# Nanobody variants against thymidylate synthase (FAD) from *Corynebacterium poyangense*

Target, thymidylate synthase (FAD): MRELEVQLIASTQFHIPEGLNWVPDQCSGAEALTEFASRLHDNSFESPQPRTRTNRAYLLKLLAVGREKILEHASATLYIRGISRDCVHQMLSFRRLMITEMNPDRVDREQRSIALAKTLRNNRDARRMVDNAVDDLTFLSRELAEVLAEQFHEENNAVLKAKEISAALRGLEPGLSESPVVVSSSIAGWRDFLKQSGGENAEQEIQEVAKASFAVLSAASPLLWADFPCGSVPPEGN

Starting nanobody, numbered sequentially along the chain: QVQLVESGGGLVQPGRSLRLSCAASGYTDIFAYMAWYRQAPGKQRELVASILLNGYIEYADSVKGRFTISRDNGKNTVYLQMNSLKPEDTAVYYCNVEDEEYWGQGTQVTVSS

The two are predicted to dock like this:
Amino acid sequence: MRELEVQLIASTQFHIPEGLNWVPDQCSGAEALTEFASRLHDNSFESPQPRTRTNRAYLLKLLAVGREKILEHASATLYIRGISRDCVHQMLSFRRLMITEMNPDRVDREQRSIALAKTLRNNRDARRMVDNAVDDLTFLSRELAEVLAEQFHEENNAVLKAKEISAALRGLEPGLSESPVVVSSSIAGWRDFLKQSGGENAEQEIQEVAKASFAVLSAASPLLWADFPCGSVPPEGN
Amino acid sequence: QVQLVESGGGLVQPGRSLRLSCAASGYTDIFAYMAWYRQAPGKQRELVASILLNGYIEYADSVKGRFTISRDNGKNTVYLQMNSLKPEDTAVYYCNVEDEEYWGQGTQVTVSS
């Protein structure tokens, strides 16, 4: 069993354009880019609106007036492990997330890891039942591979034979199998994911993924999440 | 019209504790940013601690481990728990919300042996 782990592996860096008499104060690259793009829209580099001179003051105001579309410029990429195939499939429905997952044909079925939501992994009896089922599937997968190898004994193309056997066995792989992913999105796209997946009606595993992602993203660029309550994923509709 | 009222300042001996409070009135939304600044005589105003709605907290190096900022969103109130006070903590402490936007009148804290 593999526990959930979320890491920030890439994020926006900002490079100050030449020819402007403007530099951001101390902030993340994502926070600086967001300010820059919004000030370009407002023409507010030289004549800032009152009480918007700093990156912090500007971004707080930007969020307060609801100009969230500007958050599409900055981006972050997360590496996520300890996530099930089932949860990855749920995440694939979020069109603003770019997801690359491990090729299921490259998984070692003899040494597969599983991922369980908190309630299930904290139940000793349920955990034992799942472990037994995984052992049975490993045994069944060996037996099925031998049966299929006999069925294809006249096939001279070893690559085609291996491909057909692998395809059949892939259908037995449980949704609980760990499927590590790389996920990229804009800050705006991450906000959409967190708002939908953190709601009380979302399943426990994707809620845990949303919470862990929020912790990592907000630590990196706190001002872009200043309107999100501490320790929780925001309610739907915000 | 937002009004910020600080309280909890006073004269204390070194090593003692104080708790500052700042309550906001005239505003119905929850502030995204709340902070405490201080200004000692002859010095520039400096950030002591800040807290975002998302729980992100910053402390000045000189107060880390001794001071704790917190907020009560239901009361639009920010607190500063000041432990192990030193004479160099003597200053007027100002409440700030929404960075550059709203400031309190300040409350005097004096730490004297």

Every structure and every statement about binding on this page comes from computation; none of it has been measured in an experiment.

## N54S and Y102D

This variant carries two substitutions, N54S in CDR2 and Y102D in CDR3. It ranks higher than the starting design and becomes the reference.

In the starting design, the side chain of binder Asn54 hydrogen-bonds to the backbone of target Pro222 and Trp225 and rests against Trp225, while its own backbone bonds to that of target Phe228. Ser54 gives up all of these hydrogen bonds but sits against both Phe214 and Trp225. Nearby, binder Ala32 gains contact with target Asp227, and the backbone of Leu53 now bonds to that of Ala226. Residue 102 has no steady contact with the target before or after. A small side chain may simply fit better beside the two target aromatics, although the pair of substitutions can't be separated here.

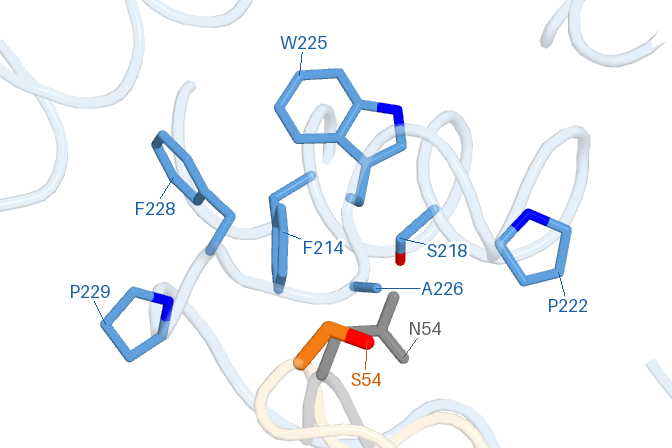
Close-up of N54S, with the old side chain in gray, the new one in orange and target residues, including Phe214, Pro222, Trp225 and Phe228, in blue. Dashes in these pictures mark polar contacts in a single prediction; a bond that most other predictions lack is treated as absent in the text.

## E98N

A single CDR3 substitution, E98N, is predicted to be helpful, and it joins the reference.

Residue 98 lies at the edge of the interface, where both Glu98 and Asn98 make only marginal contact with target Leu60, a helix residue. The change swaps a negative charge for a neutral polar group. The contacts don't show why this helps, so the gain is best taken as a prediction without a clear structural cause.

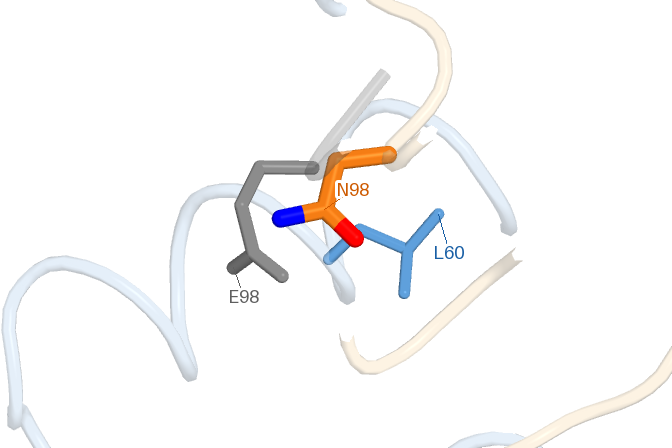
Close-up of E98N beside target Leu60.

## L52I

L52I, in CDR2, is predicted to bind much more weakly than the reference, which stays as it is.

Leu52 lies against target Pro222, at the end of a helix, and Ala226, in the loop that follows. Ile52 touches the same two residues. Around it, Tyr33 picks up a hydrogen bond to target Arg56 and Leu53 gains contact with Phe228, but the backbone bond between Leu53 and Ala226 disappears. Leucine and isoleucine are equally greasy and equal in size, so the difference probably lies in shape: isoleucine branches closer to the backbone and may sit less comfortably here.

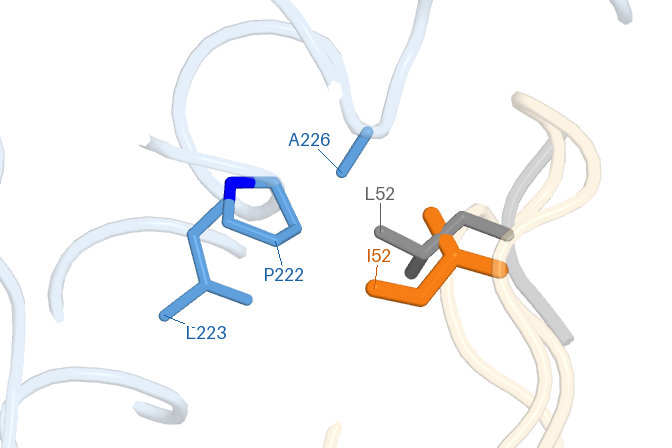
Close-up of L52I with target Pro222, Leu223 and Ala226.

## L53F and Y56T

Two CDR2 substitutions, L53F and Y56T, come together in this variant. It ranks lower than the reference and isn't carried forward.

Leu53 reaches target loop residues Asp227 and Pro229, and its backbone bonds to that of Ala226. Phe53 keeps all of this and adds contact with Phe228. At position 56, Tyr and Thr both touch Pro222. The contact list therefore looks no poorer than before. One possible reason for the drop is that threonine offers Pro222 a much smaller surface than the tyrosine ring, but either substitution could be responsible.

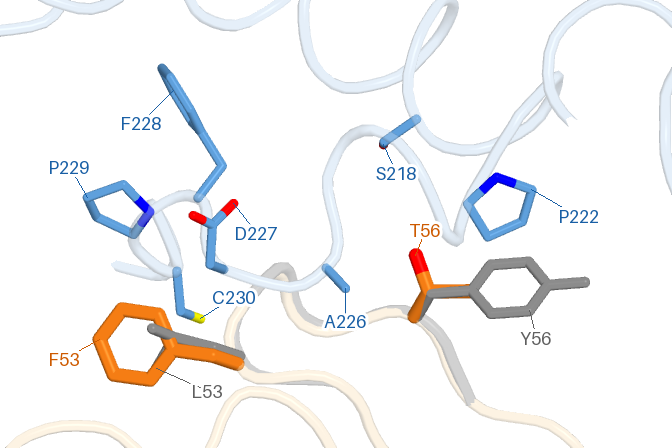
Close-up of L53F and Y56T with target residues including Pro222, Ala226, Asp227, Phe228 and Pro229.

## L53R and E100D

With L53R in CDR2 and E100D in CDR3, the variant ranks level with the reference. The pair is predicted to be harmless, and the reference is unchanged.

Arg53 still lies against target Asp227 and Pro229. Its backbone bonds to those of Ala226 and Cys230, and its side chain adds a hydrogen bond to the backbone of Asp227. In CDR3, Asp100 keeps the salt bridge that Glu100 makes with target Arg51 and also rests against that residue. Conserving the negative charge opposite Arg51 probably helps this variant hold its rank. A small gain at one position could still be hiding a small loss at the other.

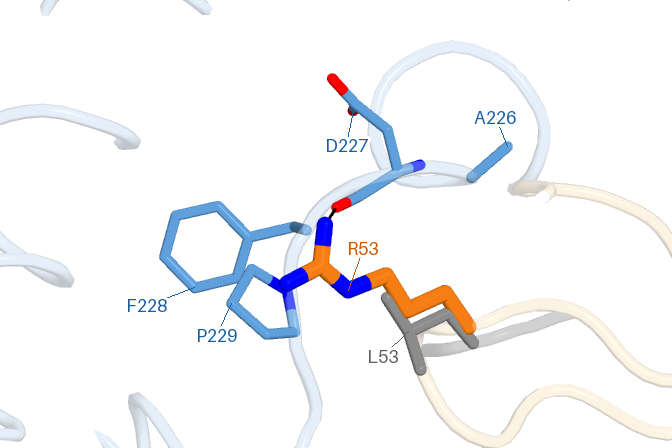
Close-up of L53R with target Ala226, Asp227, Phe228 and Pro229.

## Y33W, S54N and E101R

Three loops change at once: Y33W in CDR1, S54N in CDR2 and E101R in CDR3. The variant ranks far lower, and none of the three is kept.

Trp33 covers target Arg56 and Leu60 just as Tyr33 does. Asn54 recovers the hydrogen bonds seen in the starting design, to the backbones of Pro222, Trp225 and Phe228, but loses contact with Phe214. The backbone bond from Leu53 to Ala226 is lost too. The sharpest change is at 101, where Glu101 forms a salt bridge with target Arg51 and Arg101 instead places a second positive charge beside it. That repulsion is a likely contributor, though the three effects aren't separated.

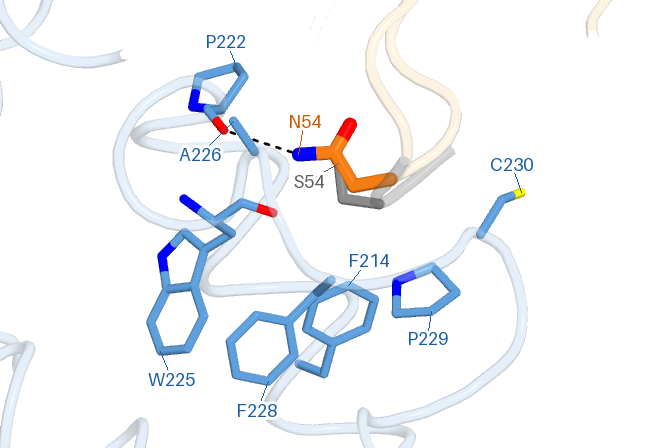
Close-up of S54N with target residues including Phe214, Pro222, Trp225 and Phe228.

## S54N

Here S54N stands alone, and it is predicted to bind more weakly than the reference, which keeps Ser54.

Asn54 touches Phe214 and Trp225 as Ser54 does, and it adds side-chain hydrogen bonds to the backbone of Pro222 and Trp225 plus a backbone bond to Phe228. Tyr33 also gains a hydrogen bond to Arg56. Against this, Ala32 loses contact with Asp227, and Leu53 loses its backbone bond to Ala226. More hydrogen bonds do not mean a better rank here. The bulkier, more polar asparagine may disturb its neighbors more than its new bonds repay. The result also suggests that serine contributes to the earlier gain of N54S with Y102D.

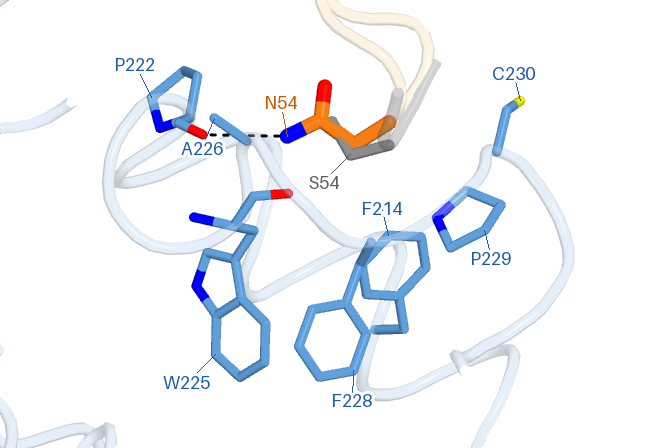
Close-up of S54N on its own, with target residues including Phe214, Pro222, Trp225, Ala226 and Phe228.

## L52P and S54G

The CDR2 pair L52P and S54G ranks far lower than the reference and is dropped.

In the reference, Leu52 covers Pro222 and Ala226 while Ser54 sits against Phe214 and Trp225. For the variant, the model settles on no reliable binding pose, so there are no new contacts to compare. Both substitutions cut back side chains that touch the target, which may leave this part of CDR2 with too little to hold on to. Their separate shares are unknown.

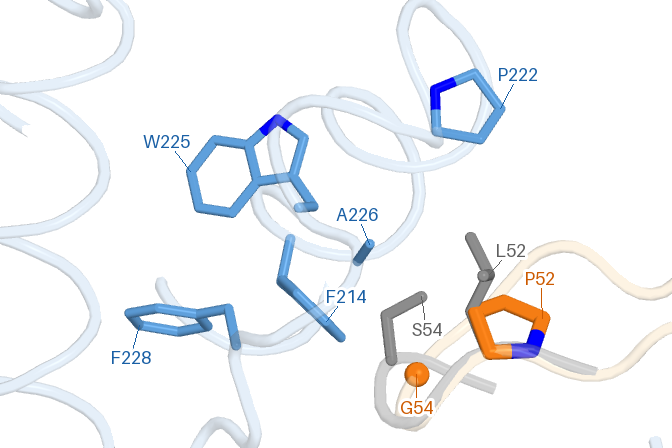
Close-up of L52P and S54G, with the variant laid onto the earlier design's pose near target Phe214, Pro222, Trp225 and Ala226.

## Y33G, L53I and Y56A

Y33G, L53I and Y56A together are predicted to be very harmful, and the reference stands.

Tyr33 normally covers target Arg56 and Leu60, Leu53 lies along Asp227 and Pro229, and Tyr56 touches Pro222. With all three changed, no trustworthy pose emerges. Two aromatic rings are gone, replaced by a bare glycine and a small alanine, and that loss of contact surface is a reasonable suspect. The part played by L53I can't be judged.

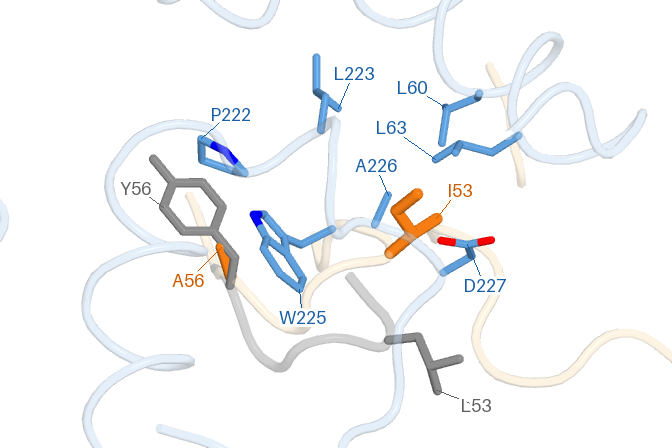
Close-up of L53I and Y56A, with the variant laid onto the earlier design's pose near target residues including Pro222, Ala226 and Asp227.

## S54M, N98Q and D99Y

This variant combines S54M in CDR2 with N98Q and D99Y in CDR3. It ranks far lower and is not adopted.

Of the three reference residues, Asn98 has only its marginal contact with Leu60. Ser54 sits against Phe214 and Trp225, and Asp99 forms a salt bridge with target Arg56. The variant yields no dependable pose. Tyrosine carries no charge to pair with Arg56, so D99Y removes that salt bridge, a plausible part of the loss alongside the bulkier methionine at 54.

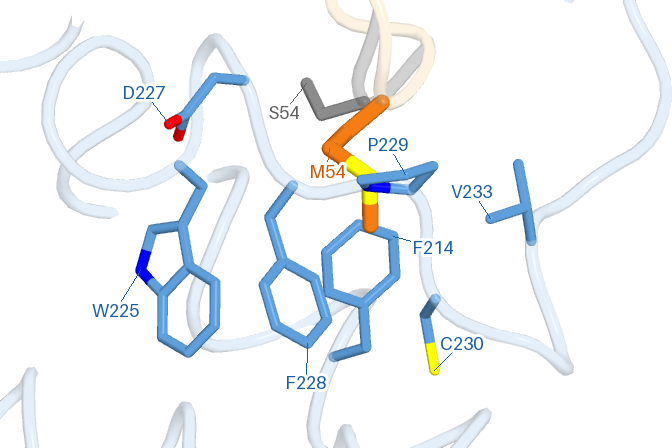
Close-up of S54M, with the variant laid onto the earlier design's pose near target residues including Phe214, Trp225, Phe228 and Pro229.

## D29S, Y33F and E100P

D29S and Y33F in CDR1 are joined by E100P in CDR3. The variant is predicted to bind more tightly, and all three substitutions enter the reference.

Residue 29 has no steady contact with the target either way. Phe33 keeps the contacts of Tyr33 with Arg56 and Leu60, so the aromatic ring seems to matter more here than the hydroxyl. Pro100 gives up the salt bridge of Glu100 with Arg51 but still touches that residue, and Glu101 continues to pair with it. The backbone of Ser54 also gains a bond to that of Phe228. Which substitution drives the improvement remains open.

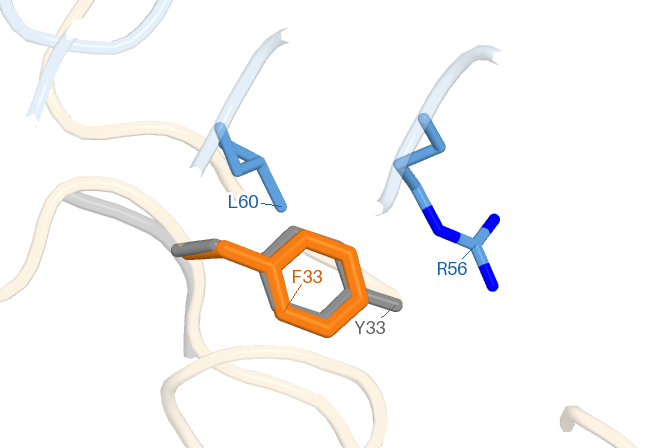
Close-up of Y33F with target Arg56 and Leu60.

## L53M, S54Y and Y56E

Three CDR2 substitutions, L53M, S54Y and Y56E, put this variant far below the updated reference, which is retained.

In that reference, Leu53 bonds through its backbone to Ala226 and Cys230 and touches Asp227 and Pro229. Ser54 sits against Phe214 and Trp225, and Tyr56 touches Pro222. No convincing pose is predicted once all three change. A large tyrosine in place of the small Ser54, and a charged glutamate facing the nonpolar Pro222, are both plausible causes.

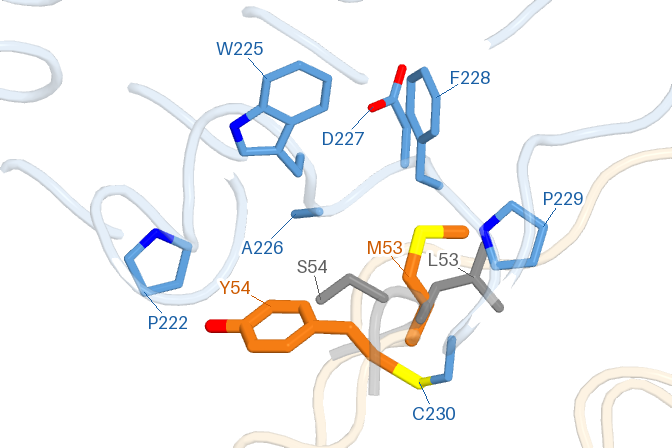
Close-up of L53M and S54Y with target residues including Trp225, Ala226, Asp227, Phe228 and Pro229.

## L53R, S54I and Y56V

L53R, S54I and Y56V change the same stretch of CDR2. The result is predicted to be strongly harmful, and nothing carries over.

The contacts at stake are again those of Leu53 with the 226–230 loop, Ser54 with Phe214 and Trp225, and Tyr56 with Pro222. The model finds no pose it can support. L53R is tolerated earlier alongside E100D, so suspicion falls more on the other two: isoleucine is bulkier than serine and lacks its polar group, and valine lacks the ring of Tyr56.

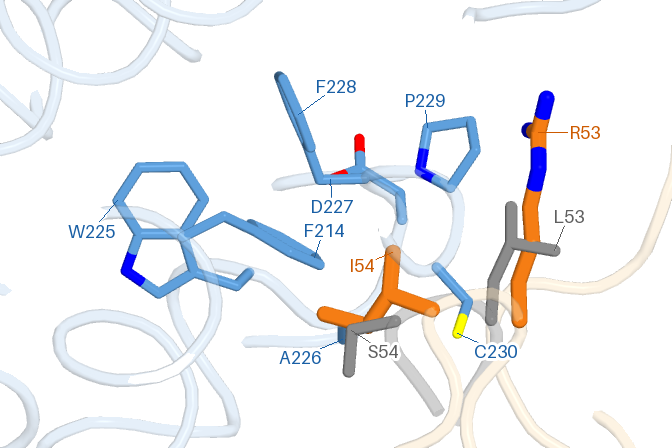
Close-up of L53R and S54I, with the variant laid onto the earlier design's pose near target residues including Phe214, Trp225, Asp227 and Phe228.

## D99Q and E101Y

D99Q and E101Y, both in CDR3, make a variant that ranks far lower. The reference keeps its two acids.

Asp99 forms a salt bridge with target Arg56, and Glu101 forms one with Arg51. Neither glutamine nor tyrosine carries a negative charge, so neither can replace these pairings, and no stable pose is predicted. Losing both charges in front of two arginines is a likely explanation, though the cost of each can't be told apart.

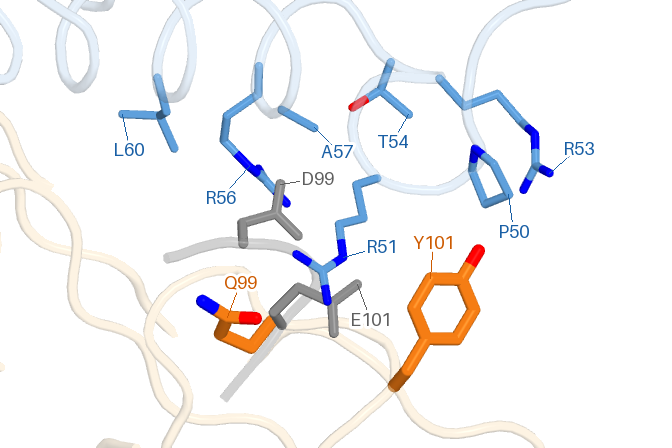
Close-up of D99Q and E101Y, with the variant laid onto the earlier design's pose near target residues including Arg51 and Arg56.

## L53P and D99E

L53P in CDR2 and D99E in CDR3 together are predicted to bind far more weakly, so the reference holds.

Leu53 relies on backbone bonds to Ala226 and Cys230 as well as on its side chain. Proline's rigid ring may upset that backbone. Glu99 keeps the negative charge of Asp99 but is longer, and may not suit the same spot opposite Arg56. Without a credible pose, the fault can't be assigned to either one.

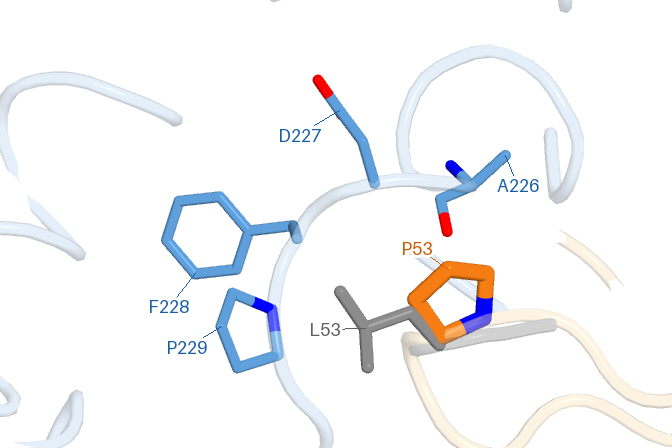
Close-up of L53P, with the variant laid onto the earlier design's pose near target Ala226, Asp227, Phe228 and Pro229.

## S54T

S54T, a lone CDR2 substitution, ranks far lower than the reference, and Ser54 stays.

Ser54 touches Phe214 and Trp225 and makes a backbone bond to Phe228. Threonine keeps the hydroxyl and adds only a methyl group, yet no reliable pose is predicted. The added bulk close to the backbone may be what this spot can't accommodate.

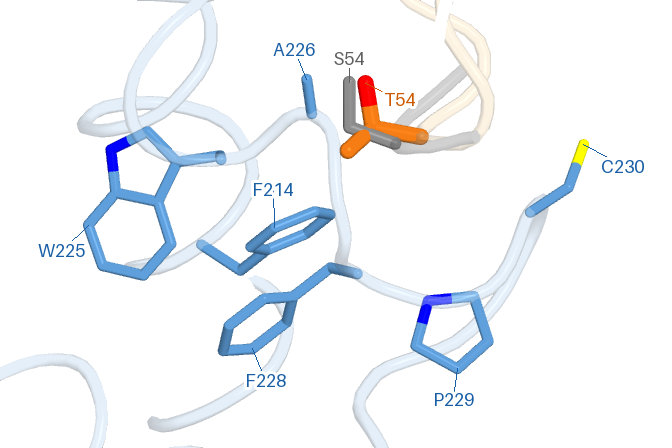
Close-up of S54T with target residues including Phe214, Trp225, Ala226 and Phe228.

## Best design

The best design is the reference that carries D29S, Y33F, N54S, E98N, E100P and Y102D. It ranks far higher than the starting nanobody, and its interface is predicted with confidence.

Final nanobody: QVQLVESGGGLVQPGRSLRLSCAASGYTSIFAFMAWYRQAPGKQRELVASILLSGYIEYADSVKGRFTISRDNGKNTVYLQMNSLKPEDTAVYYCNVNDPEDWGQGTQVTVSS

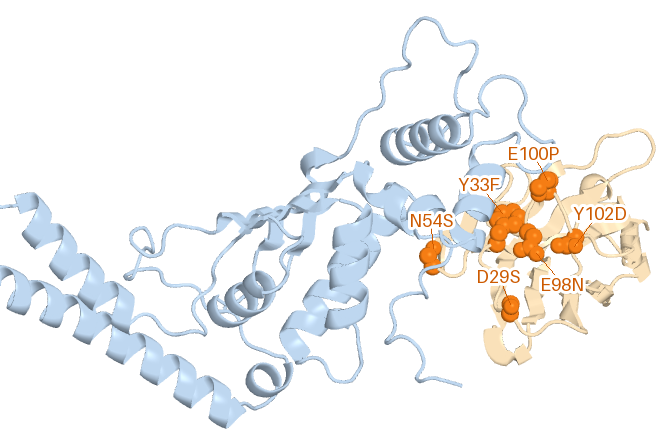
The whole final complex, with the target in pale blue, the binder in pale orange and the side chains that differ from the start as orange spheres.

## What this target wants from a binder

The predictions favor a CDR2 that fits closely against target residues Phe214, Pro222 and Trp225 and the loop from Ala226 to Cys230. Position 54 favors serine: asparagine alone ranks lower and threonine alone far lower, while glycine, methionine, tyrosine and isoleucine all appear in failing combinations. Position 52 favors leucine, since even isoleucine is costly. Leucine is the safe choice at 53, where arginine is tolerated in one pairing but fails in another combination. Tyrosine is best kept at 56, as every variant without it ranks lower, always with other changes present.

In CDR1, position 33 favors an aromatic ring over Arg56 and Leu60. Phenylalanine and tyrosine both serve, while tryptophan and glycine are seen only in poor combinations.

In CDR3, the predictions favor acids facing the target's arginines: Asp99 toward Arg56 and Glu101 toward Arg51. Replacing them, and above all placing a positive charge at 101, is best avoided, though no variant tests either position alone. Position 100 is more forgiving, accepting aspartate or proline in combinations that hold or improve the rank. Asparagine is favored over glutamate at 98, for reasons the contacts leave open.